Mutating a nanobody against a DjlA domain protein

The target is the co-chaperone DjlA N-terminal domain-containing protein from Aeromonadales.

Target sequence: MIKRLKQWLSGPKHEPPLPMQEEVAVAALLSEVMLADGVASNRERQQLESLLARLFGQTSAEVHDWLEQGRARQEEAVSLFEFTTHLKALPVPQREAILLALWQMALADGELDPQEEAIVRQVADLLYIPHSRYIRLKHQAEKPSGG

Starting nanobody, numbered sequentially rather than by an antibody scheme: QVQLQESGGGLVQPGSSLRLSCAASGFDFDYYYSHWVRQAPGKGPEWVSIITVVLDGKNYATSVKGRFSISRDNPSKTLYLQMNSLRPEDSAVYYCARMAPNGVPDDILLDEFDYRGQGTQVTVSS

All structures and effects on binding here are computed estimates, not measurements.

Step 1 mutates the binder's tyrosine 33 to histidine, leucine 55 to asparagine and valine 104 to isoleucine. Predicted binding is weaker than in the starting design, which remains the current lead. Originally, Tyr33 and Val104 rest against target Arg54, while Leu55, in CDR2, sits among target Glu22, Glu23, Phe56 and Leu90. The variant cannot be placed reliably, and no single mutation can be blamed.

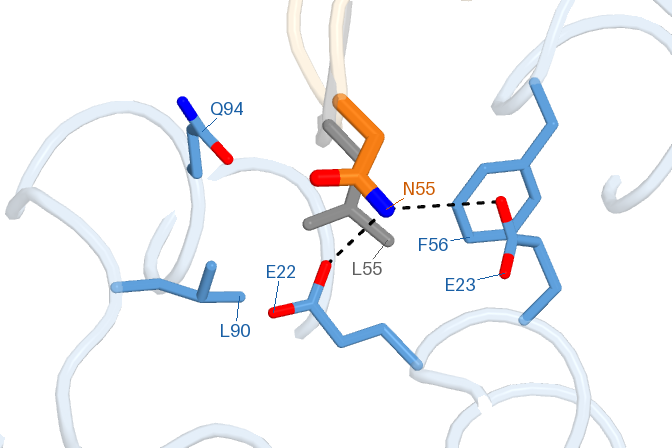
Leucine 55 to asparagine near target Glu22, Phe56 and Leu90, with the old side chain gray, the new one orange and target residues blue. Dashes in these pictures mark polar contacts in a single prediction; the description keeps to bonds found in a majority of the models.

Step 2 mutates leucine 55 to threonine. Our calculations indicate that this strongly disfavors complex formation. No trustworthy pose emerges, but the shorter, more polar threonine probably cannot reproduce leucine's hydrophobic contact with target Phe56 and Leu90.

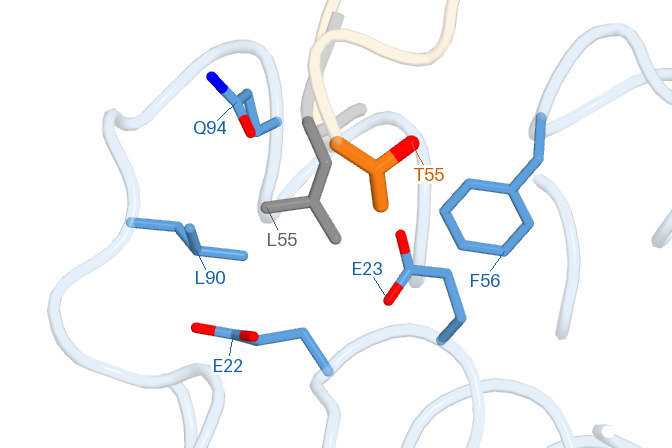
Leucine 55 to threonine, overlaid on the earlier pose, near target Phe56 and Leu90.

Step 3 mutates aspartate 30 to tyrosine, leucine 55 to tyrosine and proline 101 to alanine. Together, these are predicted to disfavor binding heavily. Besides Leu55, they replace Asp30, which lies against target Pro93, and Pro101, whose backbone hydrogen-bonds to target Arg54. The new contacts are uncertain and the effects inseparable.

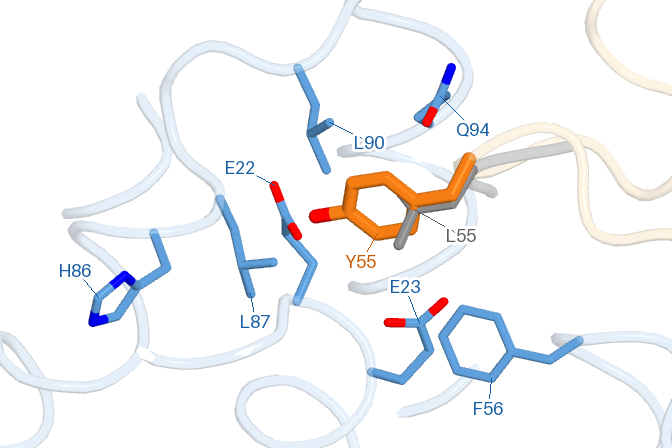
Leucine 55 to tyrosine, overlaid on the earlier pose, near target Phe56, His86 and Leu90.

Step 4 mutates glycine 57 to arginine. The variant's modelled binding is weaker than the current lead's. Binder Gly57 only grazes target Phe56, and the variant has no dependable pose. The loop may lack room for a side chain, or need a backbone shape that glycine adopts easily.

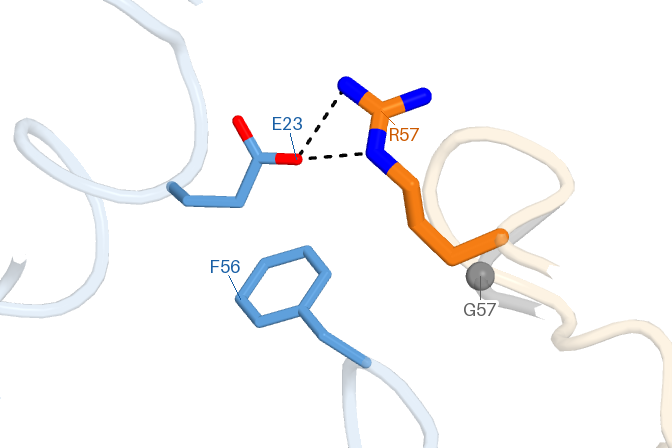
Glycine 57 to arginine near target Glu23 and Phe56.

Step 5 mutates leucine 55 to glycine. The calculations show a much less favorable complex, with no reliable geometry. Glycine could in principle keep leucine's backbone hydrogen bond to target Gln94, so lost side-chain packing or a looser loop is the likelier cause.

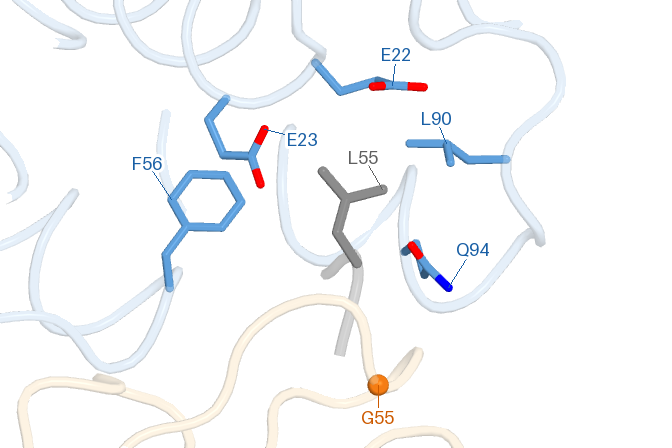
Leucine 55 to glycine, overlaid on the earlier pose, near target Phe56, Leu90 and Gln94.

Step 6 mutates aspartate 106 to proline. Taken on its own, this is predicted to favor binding, and the variant becomes the current lead. Asp106, in CDR3, has no lasting target contact, and Pro106 merely brushes target Gly57. However, the neighboring Pro105 now settles against target Arg54. Proline restricts the backbone, so the benefit may come from shaping the loop.

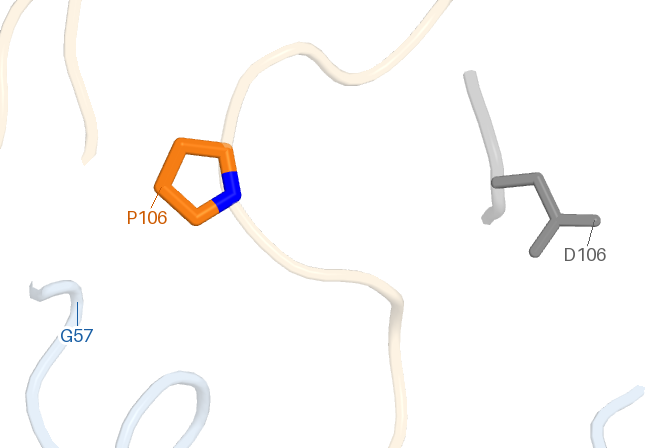
Aspartate 106 to proline near target Gly57, with the old binder overlaid on the new pose.

Step 7 mutates leucine 55 to lysine, lysine 58 to asparagine and glutamate 112 to serine. Computed binding is far weaker than in the current lead. Beforehand, the Lys58 backbone hydrogen-bonds to target Gln58, and Glu112 has no consistent target partner. Putting a charge in Leu55's partly hydrophobic site is a plausible cost, but the pose is unresolved and that mutation is not isolated.

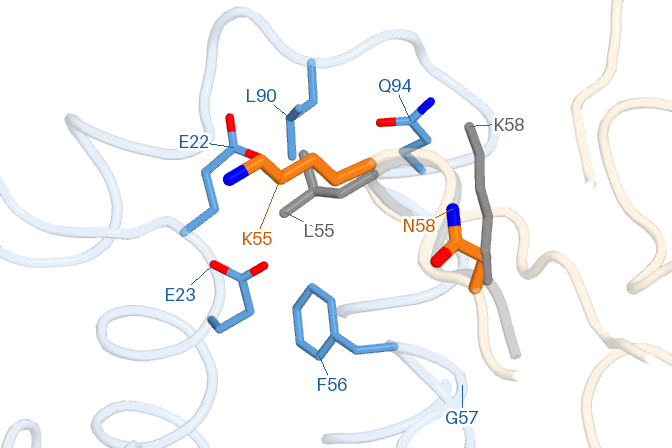
Leucine 55 to lysine and lysine 58 to asparagine near target Glu22, Phe56 and Gly57.

Step 8 mutates proline 105 to serine. Our calculations indicate that this favors complex formation, so Ser105 joins Pro106 in the current lead. Position 105 trades its contact with target Arg54 for a backbone hydrogen bond to target Ser50. Binder Asn102 also gains contact with target Leu100 and hydrogen bonds to the backbone of target Gln140 and Lys143. The more flexible serine probably lets CDR3 settle differently.

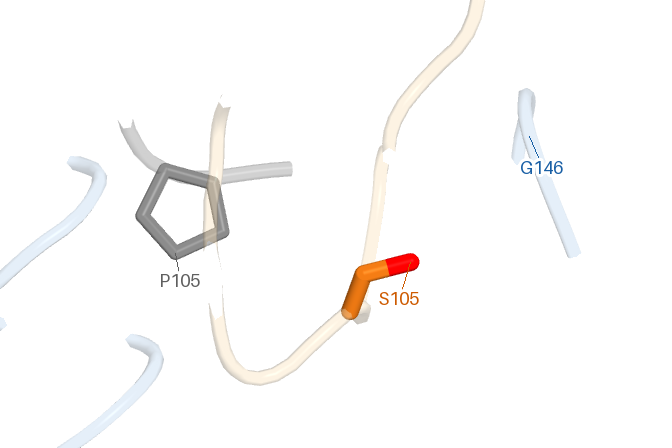
Proline 105 to serine near target Gly146, with the old binder overlaid on the new pose.

Step 9 mutates aspartate 111 to tyrosine. Alone, this is predicted to disfavor binding strongly. In the current lead, Asp111 forms a salt bridge with target Arg54, whereas the uncharged tyrosine finds no stable partner. The backbone hydrogen bonds from binder Asn102 to target Gln104 and from binder Ser105 to target Ser50 also disappear, suggesting that the bridge steadies this loop arrangement.

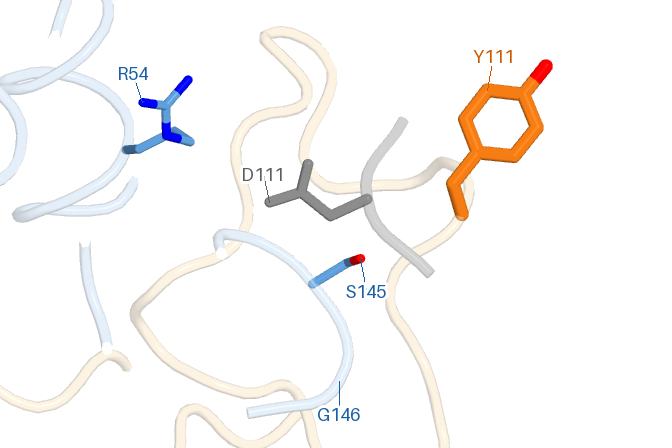
Aspartate 111 to tyrosine near target Arg54, Ser145 and Gly146.

Step 10 mutates glutamate 112 to glycine. The variant is expected to bind more weakly than the current lead. Neither residue consistently touches the target. Binder Val54 gains contact with target Ala97, but Pro101 leaves target Leu100, and Asn102 loses hydrogen bonds to target Gln104 and Lys143. Glycine may loosen CDR3 from a distance.

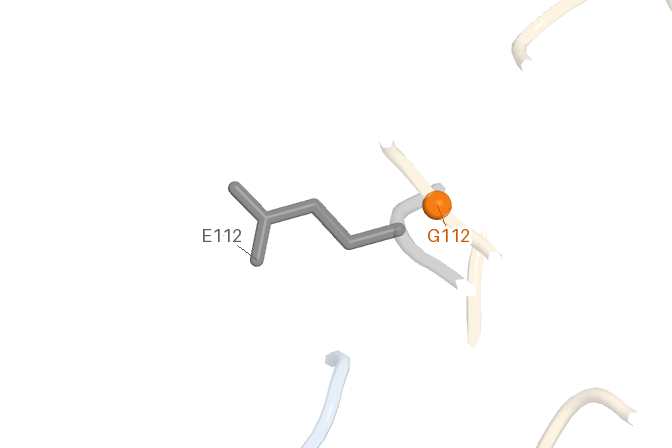
Glutamate 112 to glycine, with no target residue close enough to draw.

Step 11 mutates valine 104 to isoleucine. The calculations find this roughly neutral toward complex formation, and the current lead keeps valine. Val104 lies against target Gln104 and Pro144, while isoleucine retains only Gln104. The extra carbon seems to offer nothing useful.

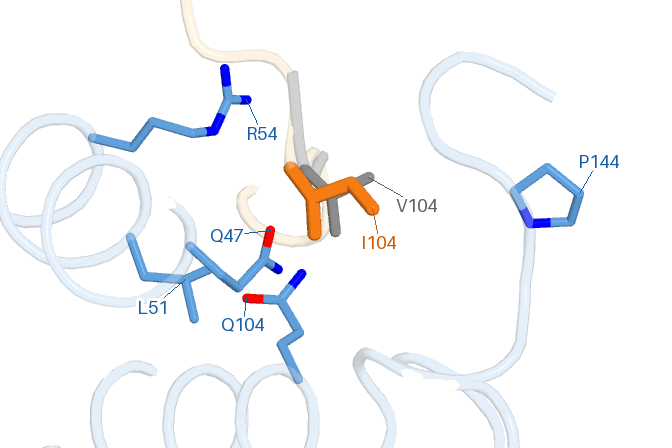
Valine 104 to isoleucine near target Arg54, Gln104 and Pro144.

Step 12 mutates proline 101 to isoleucine. By itself, this is predicted to disfavor binding. Isoleucine keeps proline's contact with target Leu100 and adds target Ala97. Farther along the binder, however, Val104, Ser105 and Ile108 lose their respective contacts with target Pro144, Ser50 and Arg54. The local gain apparently costs the rest of the loop its fit.

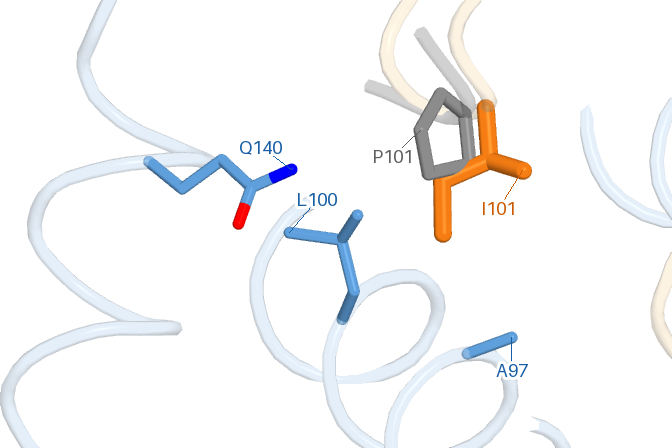
Proline 101 to isoleucine near target Ala97, Leu100 and Gln140.

Step 13 mutates tyrosine 31 to methionine. Modelled binding is much weaker than in the current lead. Tyr31, in CDR1, rests against target Pro93 and Glu96, and the variant has no convincing placement. Aromatic rings often stack well on proline, which a flexible methionine probably cannot imitate.

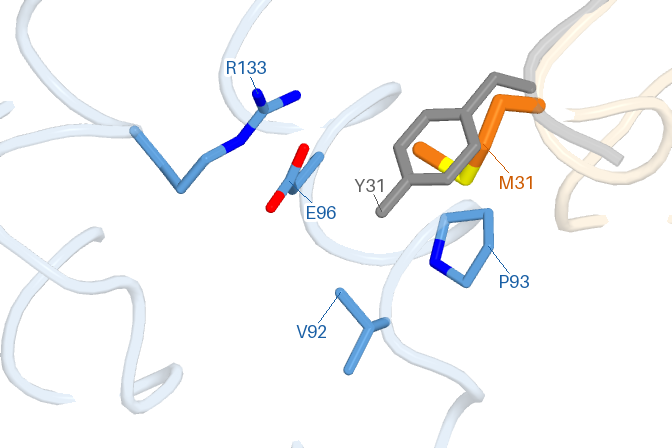
Tyrosine 31 to methionine, overlaid on the earlier pose, near target Pro93 and Glu96.

Step 14 mutates leucine 55 to phenylalanine. Our calculations indicate that this disfavors complex formation. In the current lead, Leu55 touches target Glu22 and Phe56, and its backbone hydrogen-bonds to target Gln94. Phenylalanine keeps these and adds target Glu23, Val26 and Leu90. Yet binder Val54 loses target Phe56, while Ser105 and Ile108 lose target Ser50 and Arg54. The larger ring may fit only by shifting the binder.

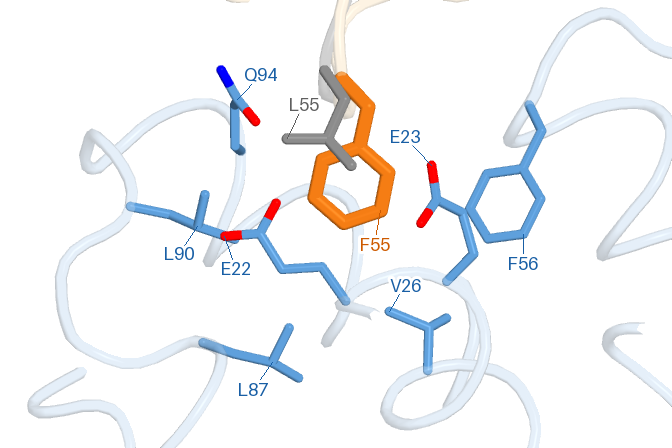
Leucine 55 to phenylalanine near target Glu22, Val26, Phe56 and Leu90.

Step 15 mutates glycine 57 to asparagine. On its own, this is predicted to disfavor binding sharply, and the pose becomes uncertain. Glycine's slight contact with target Phe56 does not explain so large a loss. As with arginine, limited space or backbone shape may be responsible.

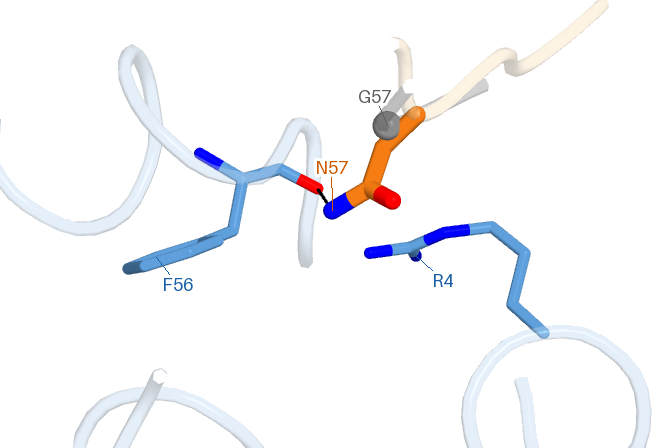
Glycine 57 to asparagine near target Arg4 and Phe56.

Step 16 mutates tyrosine 31 to arginine, asparagine 102 to leucine and aspartate 111 to threonine. Predicted binding is far weaker than in the current lead. The variant lacks the ring against target Pro93, the amide that hydrogen-bonds to target Gln140, Lys143 and Ser145, and the charge paired with target Arg54. Any of these could matter, and the new contacts cannot be determined.

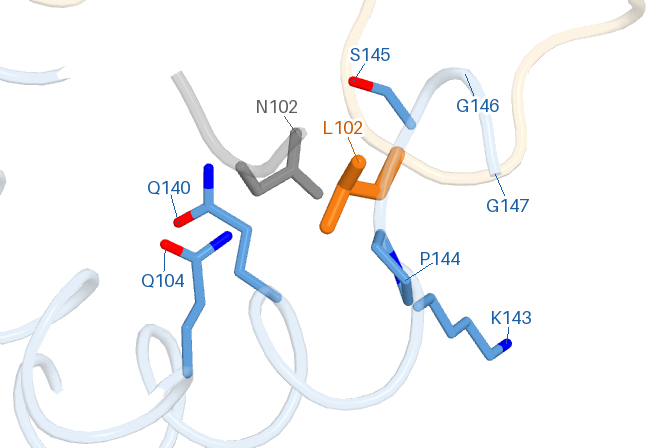
Asparagine 102 to leucine, overlaid on the earlier pose, near target Gln140, Lys143 and Ser145.

Step 17 mutates tyrosine 33 to asparagine, glycine 103 to alanine and aspartate 111 to tyrosine. The calculations indicate that these strongly favor complex formation, and all three enter the current lead. Asn33 keeps the hydrogen bond to the backbone of target Arg54 without tyrosine's packing. Ala103 keeps glycine's backbone bond to Arg54 but not to target Gln104. Tyr111 gives up the salt bridge and only skims target Ser50 and Arg54.

Elsewhere, binder Ile50 meets target Gly57, and the backbones of Val53 and Pro101 gain hydrogen bonds to target Gln94 and Arg54, respectively. Val53 loses target Ala97, and Pro101 and Asn102 lose target Leu100. A smaller residue 33 and a stiffer residue 103 may reseat the binder around Arg54, but no single mutation can take the credit. Since Tyr111 alone is strongly unfavorable, its effect seems to depend on the accompanying mutations.

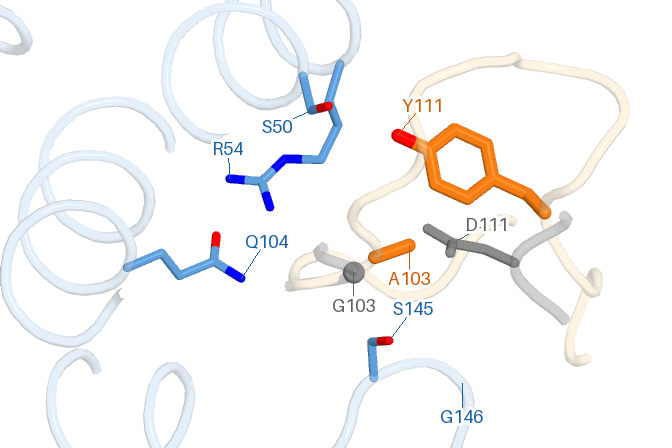
Glycine 103 to alanine and aspartate 111 to tyrosine near target Ser50, Arg54 and Gln104.

The best design overall carries Asn33, Ala103, Ser105, Pro106 and Tyr111. It is predicted to bind far better than the start, and its interface is modelled with confidence.

Final sequence: QVQLQESGGGLVQPGSSLRLSCAASGFDFDYYNSHWVRQAPGKGPEWVSIITVVLDGKNYATSVKGRFSISRDNPSKTLYLQMNSLRPEDSAVYYCARMAPNAVSPDILLYEFDYRGQGTQVTVSS

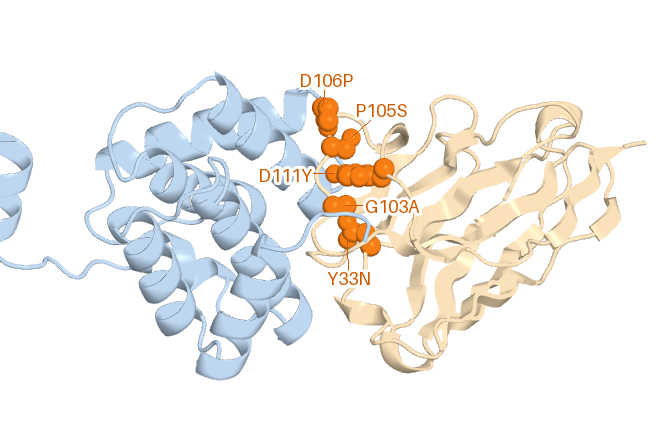
The final complex, with the target pale blue, the binder pale orange and side chains that differ from the start as orange spheres.

The predictions favor a binder that surrounds target Arg54, with hydrogen bonds from Asn33 and the backbones of Pro101 and Ala103, and packing from Met99. They favor an aromatic residue at 31 against target Pro93, and serine followed by proline at 105 and 106, probably to shape CDR3. The best model also keeps an amide at 102, bonded to the backbone of target Gln140 and Lys143.

In CDR2, Thr52, Val53 and Val54 lay compact side chains across the target patch around Phe56, Gln94 and Ile98, and the predictions prefer leucine at 55 and glycine at 57 to every replacement tried. They argue against smaller, polar or aromatic residues at 55, isoleucine at 101, glycine at 112, and removing the Asp111 salt bridge without accompanying changes.